Reading the interface between a nanobody and an SCP2 domain protein

The starting design is a nanobody set against an SCP2 domain-containing protein from Bacillus weihaiensis. All structures and outcomes here come from a prediction model, and real binding may differ.

Target: MSLNLFVDSLKKKNYVLTEMIQTSLFVELQYHHEQSEYIHVTRKFVEKLDGTPNKVDIKIVGDKNDIYDVFENKVTLKQLLTLNQIVIKGSYRHFLKIDSLIRLC

Starting nanobody: QVQLQESGGGLVQAGGSLRLSCAGSGRFSSVDLLAWFRQAPGKEREFVSSIFTEDGVTVYRDSVKGRFTIARDNAANAVYLQMNSLKPEDTAVYYCAAKRNVLSRDYWGQGTQVTVSS

Structure prediction before any mutation:
């Protein structure tokens, strides 16, 4: 539910996407012991994907509850990374943009 | 406006193959997303596959990944769905869809029936 709320929030704030996103990003949320979730973030929209994309720009690995706490604004992705509670694969710049988008919601 | 028309459906034995085509007209070249959905009798319409026009990234429903391939032909204003290793549970009406952005309505074709016999 928290990921859906984040996606819904960004749909209402299209100007944030236009200001922050220059290229489309495919993000994988890889949860320990659970299936991954995927989101697609562009200048025009954000969507939770109903399937597996053939490209991933950034992968965020951790416990689902910890990552969902980020979407509830209880903690930042950067804080989880500092605490070694998540692992990041891909561009650190893209990671920071995703963290910033979440905080603006 | 975008108009979409599917073709290529039919009856096929389990394990067989079909190739669906979706011909687009109007402002087809300006859409952001092309997709296939399907609906079996008594069930909700479900996502099958999509292709994003900006970067060509494809997405597949897990149950069809490895069996189905979506492809776009910009010169022909078309999108295709190659369906291999078909199963009876793939039986459905298949719909082509296009999306210009989150604020515009989706465009849908009329659908084409695919029936996979055991």
């Amino acid at each position: 539910m928290s990921l859906n709320l984040f996606v819904d929030s960004l749909k209402k704030k299209n100007y944030v996407l236009t200001e922050m996103i220059q290229t489309s990003l495919f993000v994988e949320l890889q949860y320990h012991h659970e299936q991954s979730e995927y989101i697609h973030v562009t200048r025009k929209f954000v969507e939770k994907l109903d399937g597996t994309p053939n490209k991933v720009d950034i992968k965020i690995v951790g416990d689902k509850n910890d990552i969902y706490d980020v979407f509830e604004n209880k903690v930042t992705l950067k804080q989880l990374l500092t605490l070694n509670q998540i692992v990041i694969k891909g561009s650190y710049r893209h990671f920071l943009k995703i963290d910033s988008l979440i905080r603006l919601c | 406006q975008v108009q979409l028309q599917e073709s290529g459906g039919g009856l096929v034995q389990a394990g067989g193959s079909l190739r669906l085509s979706c011909a687009g007209s109007g402002r087809f070249s300006s859409v952001d997303l092309l997709a296939w959905f399907r609906q079996a009798p008594g069930k909700e319409r479900e996502f099958v596959s999509s292709i994003f026009t900006e970067d060509g990234v494809t997405v597949y429903r897990d149950s069809v990944k490895g069996r189905f391939t979506i492809a776009r032909d910009n010169a022909a204003n078309a999108v295709y769905l190659q369906m291999n290793s078909l199963k009876p549970e793939d039986t459905a009406v298949y719909y082509c869809a296009a999306k210009r952005n989150v604020l515009s309505r989706d465009y849908w074709g009329q659908g084409t029936q695919v029936t996979v016999s055991s």

Residues are numbered sequentially along each chain, without an antibody numbering scheme. The binder's CDR2 lies against target strand residues Phe26 and His40 and the loop from Leu49 to Lys55. Binder framework residues Phe47, Tyr60 and Asp62 also meet that loop. Binder Asp32 in CDR1 and Lys99 in CDR3 form salt bridges with target Lys44 and Glu47, respectively. Each design is compared with the current lead, initially this one.

Q: Is there any binding penalty from valine in place of the binder's Phe52?

A: Yes, a large predicted penalty. This CDR2 ring rests against target Phe26, His40, Phe45 and Leu49, and with valine the model cannot place the binder reliably. Valine is probably too small to cover this largely aromatic patch.

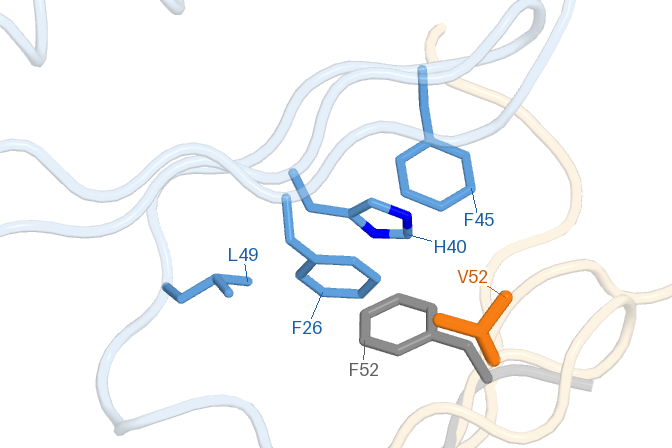
Valine in place of Phe52, with the old side chain gray, the new one orange, and target Phe26, His40, Phe45 and Leu49 blue. Dashes in these pictures mark polar contacts in a single prediction; some don't hold up in repeat predictions, and the text doesn't count them.

Q: Does leucine in place of Phe52 make the nanobody bind better?

A: No, it is predicted to bind far worse, again with no dependable placement. Leucine is larger than valine and still hydrophobic, so the patch seems to call for a flat ring.

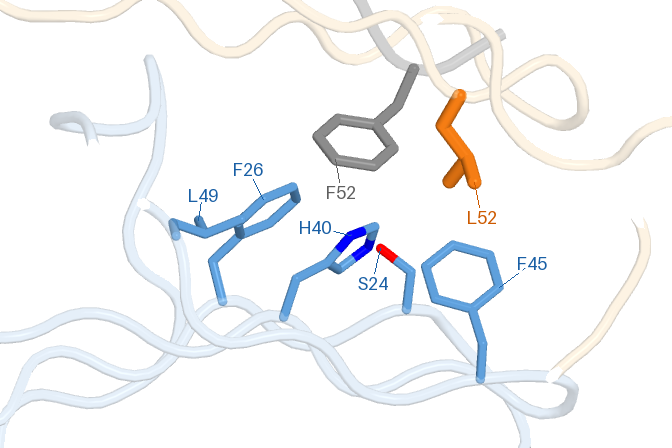
Leucine in place of Phe52, beside target Ser24, Phe26, His40, Phe45 and Leu49.

Q: What does isoleucine in place of Val57 do to affinity?

A: It lowers predicted affinity. Binder Val57 in CDR2 nestles against target Phe26 and Lys55, whereas the isoleucine design has no clear binding position. One extra methyl group may be more than the space allows.

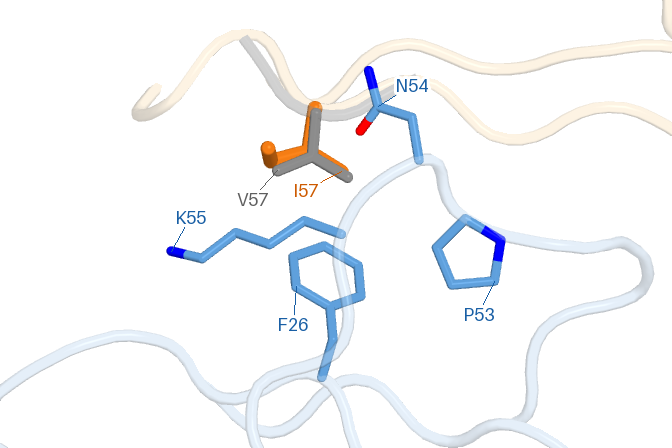
Isoleucine in place of Val57, beside target Phe26, Pro53, Asn54 and Lys55.

Q: Would you expect histidine in place of Thr58 to destabilise the complex?

A: Yes, the modelled complex is less stable. Binder Thr58 in CDR2 hydrogen-bonds to target Asn54 through both backbone and side chain. With histidine the docking becomes uncertain, perhaps because a bulky ring hinders the close approach of the backbones.

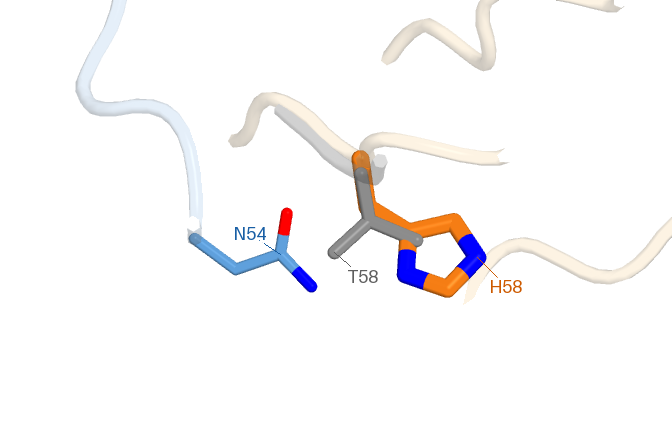
Histidine in place of Thr58, beside target Asn54.

Q: If lysine in place of Arg100 is the only difference from the current lead, does binding stay the same?

A: Yes, predicted binding is about the same, and the lead is unchanged. Binder Arg100 in CDR3 only grazes target Lys44, and lysine keeps the charge while making no lasting contact. A new hydrogen bond between binder Asp62 and target Gln35 brings no evident gain.

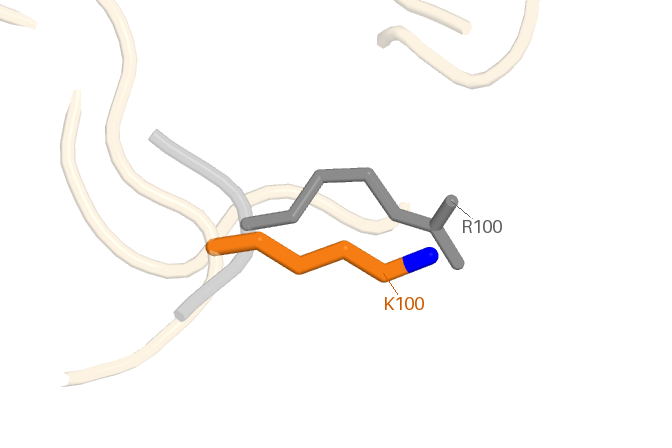
Lysine in place of Arg100, with no target residue near enough to show.

Q: Does leucine in place of Val59 make this a weaker binder?

A: Yes, far weaker in the prediction. Binder Val59 in CDR2 fits against target loop residues Gly51, Thr52 and Pro53, and the leucine design finds no convincing fit. A longer side chain may push away the loop that neighbouring binder residues hydrogen-bond to.

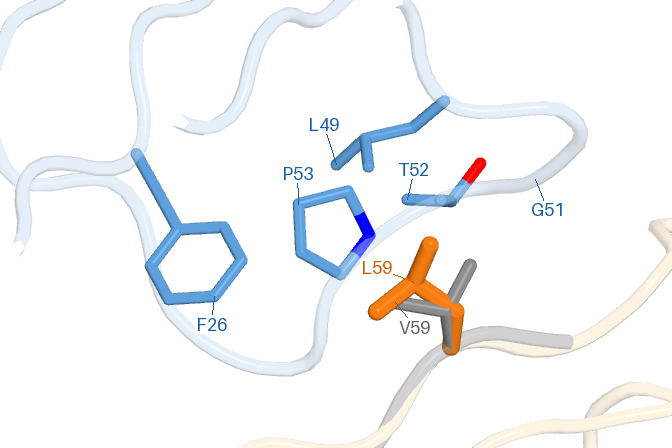
Leucine in place of Val59, beside target Phe26, Leu49, Gly51, Thr52 and Pro53.

Q: Does isoleucine in place of Val59 carry a binding penalty?

A: Yes, the computed penalty is large, and the binder's position is unresolved. Isoleucine keeps valine's branching near the backbone, so added size is the likelier problem against the target loop.

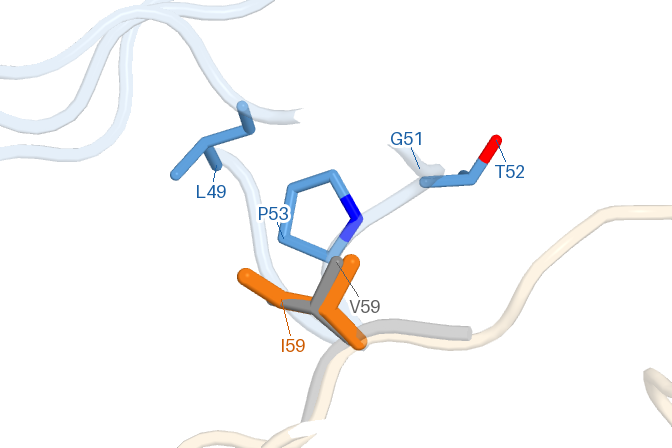
Isoleucine in place of Val59, beside target Leu49, Gly51, Thr52 and Pro53.

Q: Do tyrosine in place of Lys99 and glutamate in place of Val102 together improve binding?

A: No, predicted binding is far worse, with no reliable arrangement of the chains. The pair removes the salt bridge to target Glu47 and puts a charge where binder Val102 in CDR3 touches target Phe45. Either could hurt, and this design cannot separate them.

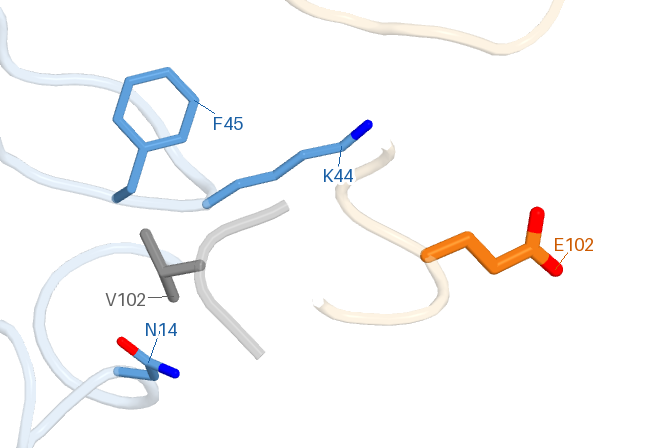
Glutamate in place of Val102, overlaid on the earlier design's pose, beside target Asn14, Lys44 and Phe45.

Q: How does aspartate in place of Thr58 affect affinity?

A: Predicted affinity drops sharply. The model no longer settles on a complex, so the hydrogen bonds to target Asn54 cannot be traced. A charged group may be costly to hold beside paired backbones, where water has limited access.

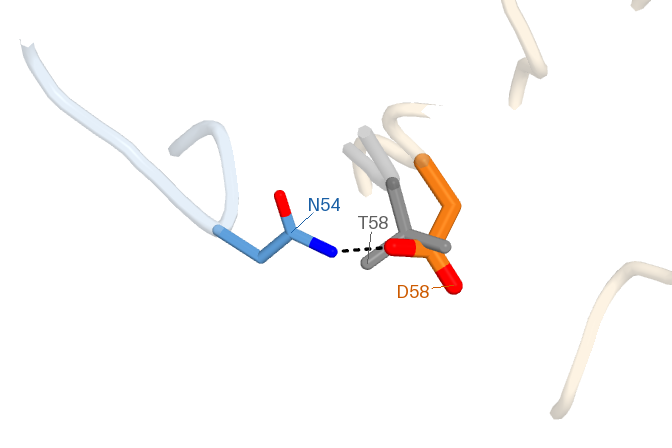
Aspartate in place of Thr58, beside target Asn54.

Q: Would phenylalanine in place of Leu33, with glutamate in place of Val57, destabilise the complex?

A: Yes, severely, according to the model, which cannot dock this design with confidence. Binder Leu33 in CDR1 has no persistent target contact, though a ring there could disturb the nanobody itself. Glutamate might pair with target Lys55 but is a poor neighbour for target Phe26. Neither substitution is isolated.

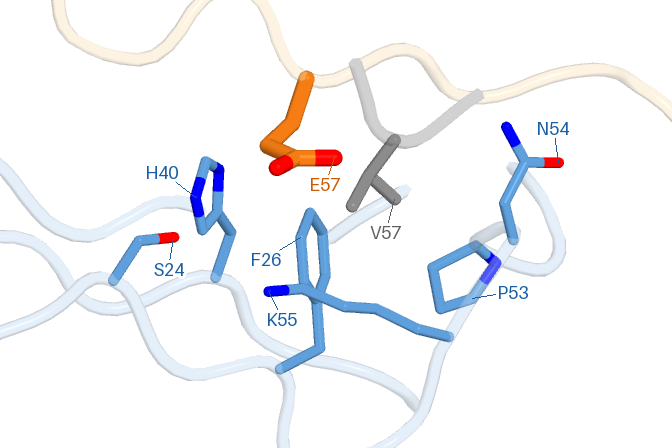
Glutamate in place of Val57, beside target Ser24, Phe26, His40, Pro53, Asn54 and Lys55.

Q: With arginine in place of Lys99 as the only change, does binding remain the same?

A: No, predicted binding increases, and this design becomes the current lead. Arginine keeps the salt bridge to target Glu47, and its broad guanidinium group may engage the carboxylate better. The gain comes even though binder Asp32 loses its salt bridge to target Lys44 and binder Phe52 loses touch with target Phe45.

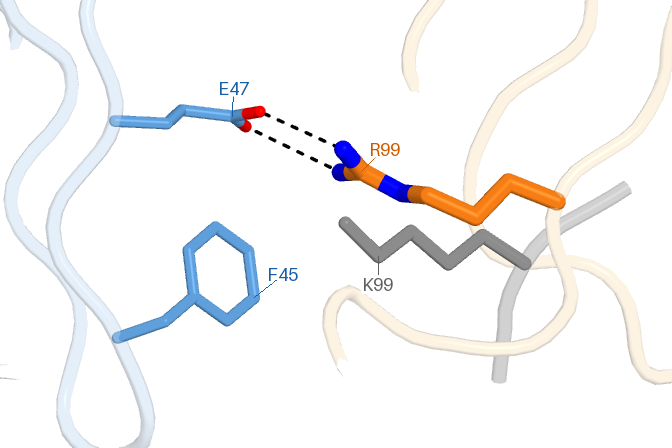
Arginine in place of Lys99, beside target Phe45 and Glu47.

Q: Is the nanobody a weaker binder with tyrosine in place of Arg99?

A: Yes, it is expected to be much weaker, and its placement is unclear. Neutral tyrosine cannot form the salt bridge to target Glu47. With no other substitution involved, this points to a need for positive charge here.

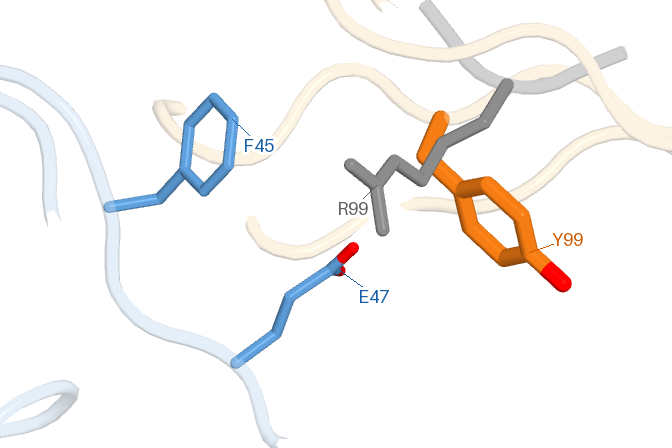
Tyrosine in place of Arg99, beside target Phe45 and Glu47.

Q: Is there any penalty from alanine in place of Thr58 together with aspartate in place of Arg100?

A: None; predicted binding improves, and both join Arg99 in the current lead. Alanine gives up the side-chain hydrogen bond to target Asn54 but keeps those of the backbone. Position 100 makes no lasting target contact before or after. Elsewhere, binder Lys65 now touches target Thr52, and binder Asn101 replaces Val102 against target Phe45. The contacts do not reveal which substitution helps.

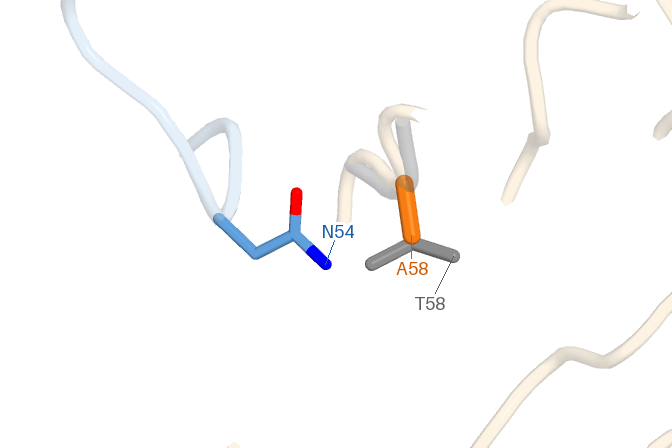
Alanine in place of Thr58, beside target Asn54.

Q: Does glycine in place of Asp55 strengthen binding?

A: No, computed binding stays about the same, and the lead keeps aspartate. Binder Asp55 in CDR2 starts out hydrogen-bonded to target Ser24, but in the current lead it only brushes Ser24 and Phe26, so there is apparently little to lose. Glycine makes no regular contact, and a contact the lead has between binder Phe52 and target Glu47 also disappears.

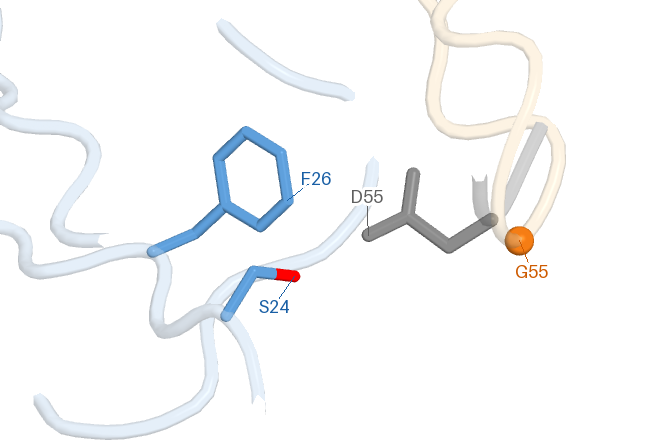
Glycine in place of Asp55, beside target Ser24 and Phe26.

Q: What do isoleucine in place of Val59 and glycine in place of Arg99 do to affinity?

A: They greatly lower predicted affinity, leaving no trustworthy docking. Isoleucine may again crowd the target loop at Gly51 to Pro53, while glycine removes the salt bridge to target Glu47. Isoleucine alone is harmful in the starting design, so glycine's share is unknown.

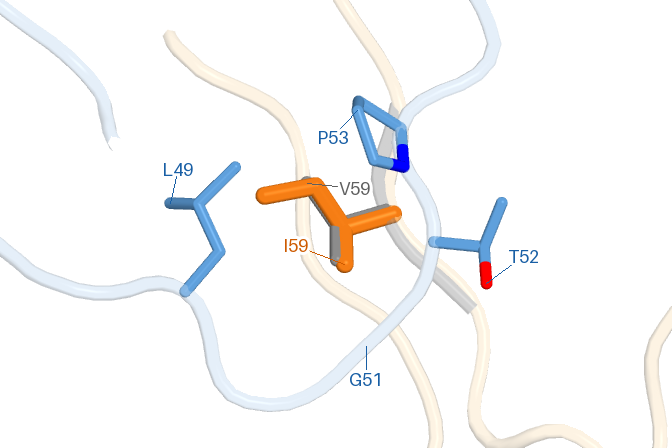
Isoleucine in place of Val59, overlaid on the earlier design's pose, beside target Leu49, Gly51, Thr52 and Pro53.

Q: Would you expect aspartate in place of Val57, with threonine in place of Ala58, to destabilise the complex?

A: Yes, the modelled complex is far less stable and has no well-defined geometry. Aspartate puts a charge where valine meets target Phe26 and Lys55. Threonine pairs with target Asn54 in earlier leads, so aspartate is the likelier cause, though it is not tested alone.

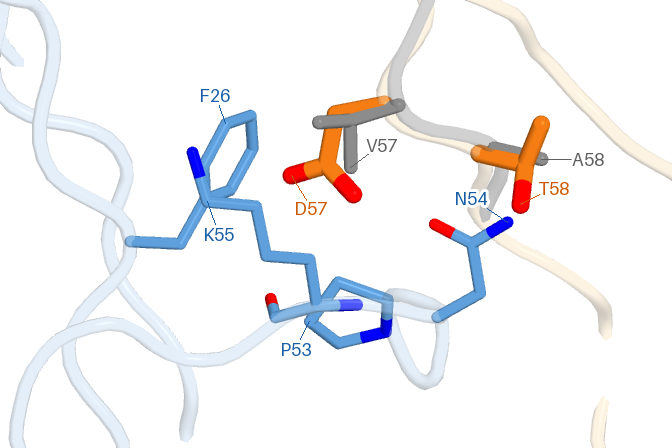
Aspartate in place of Val57 and threonine in place of Ala58, overlaid on the earlier design's pose, beside target Phe26, Pro53, Asn54 and Lys55.

Q: If tyrosine in place of Phe52 is the only difference from the current lead, is binding unchanged?

A: No, predicted binding rises, and this design takes the lead. Phenylalanine lies against target Phe26, His40, Glu47 and Leu49. Tyrosine loses the Leu49 contact but keeps the ring against Phe26 and His40 and adds hydrogen bonds to His40 and Glu47. Its hydroxyl plausibly satisfies the polar edge of this aromatic patch.

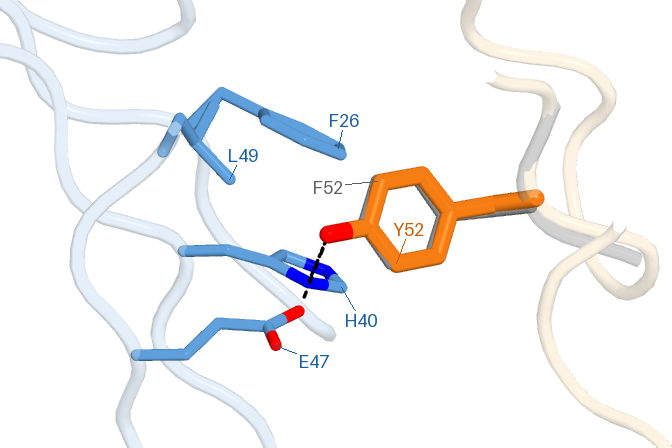
Tyrosine in place of Phe52, beside target Phe26, His40, Glu47 and Leu49.

That design is the best overall, carrying Tyr52, Ala58, Arg99 and Asp100. Its predicted binding is far better than the starting design's, though confidence in the modelled interface is only moderate.

Final nanobody: QVQLQESGGGLVQAGGSLRLSCAGSGRFSSVDLLAWFRQAPGKEREFVSSIYTEDGVAVYRDSVKGRFTIARDNAANAVYLQMNSLKPEDTAVYYCAARDNVLSRDYWGQGTQVTVSS

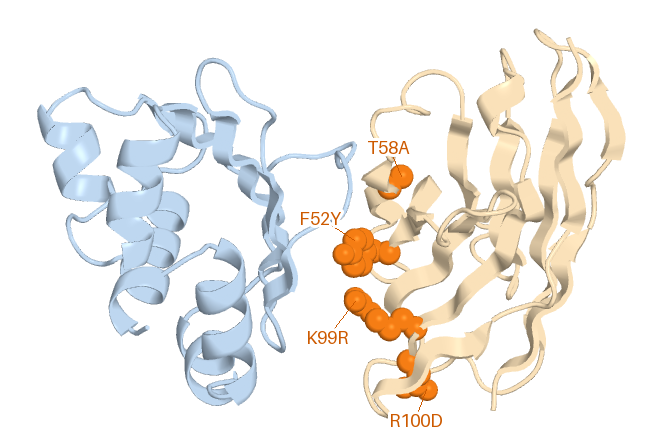
The whole final complex, with the target pale blue, the binder pale orange, and side chains that differ from the start as orange spheres.

For this target, the predictions favor an aromatic ring at binder position 52, best of all a tyrosine that lies against target Phe26 and His40 and hydrogen-bonds to His40 and Glu47. They also favor a positive charge at position 99 facing Glu47, with arginine ahead of lysine. Along the target loop they favor compact side chains: valine at binder positions 57 and 59, and a small, uncharged residue at 58, whose backbone pairs with target Asn54. Binder Phe47 supports this arrangement at target Asp50, as do binder Tyr60, Asp62 and Lys65 at target Thr52. Positions 55 and 100 appear more forgiving.

The predictions disfavor aliphatic side chains at 52, enlarging either valine, histidine or aspartate at 58, and losing the charge at 99. Acidic residues at 57 also look unfavorable, though they are seen only alongside other substitutions.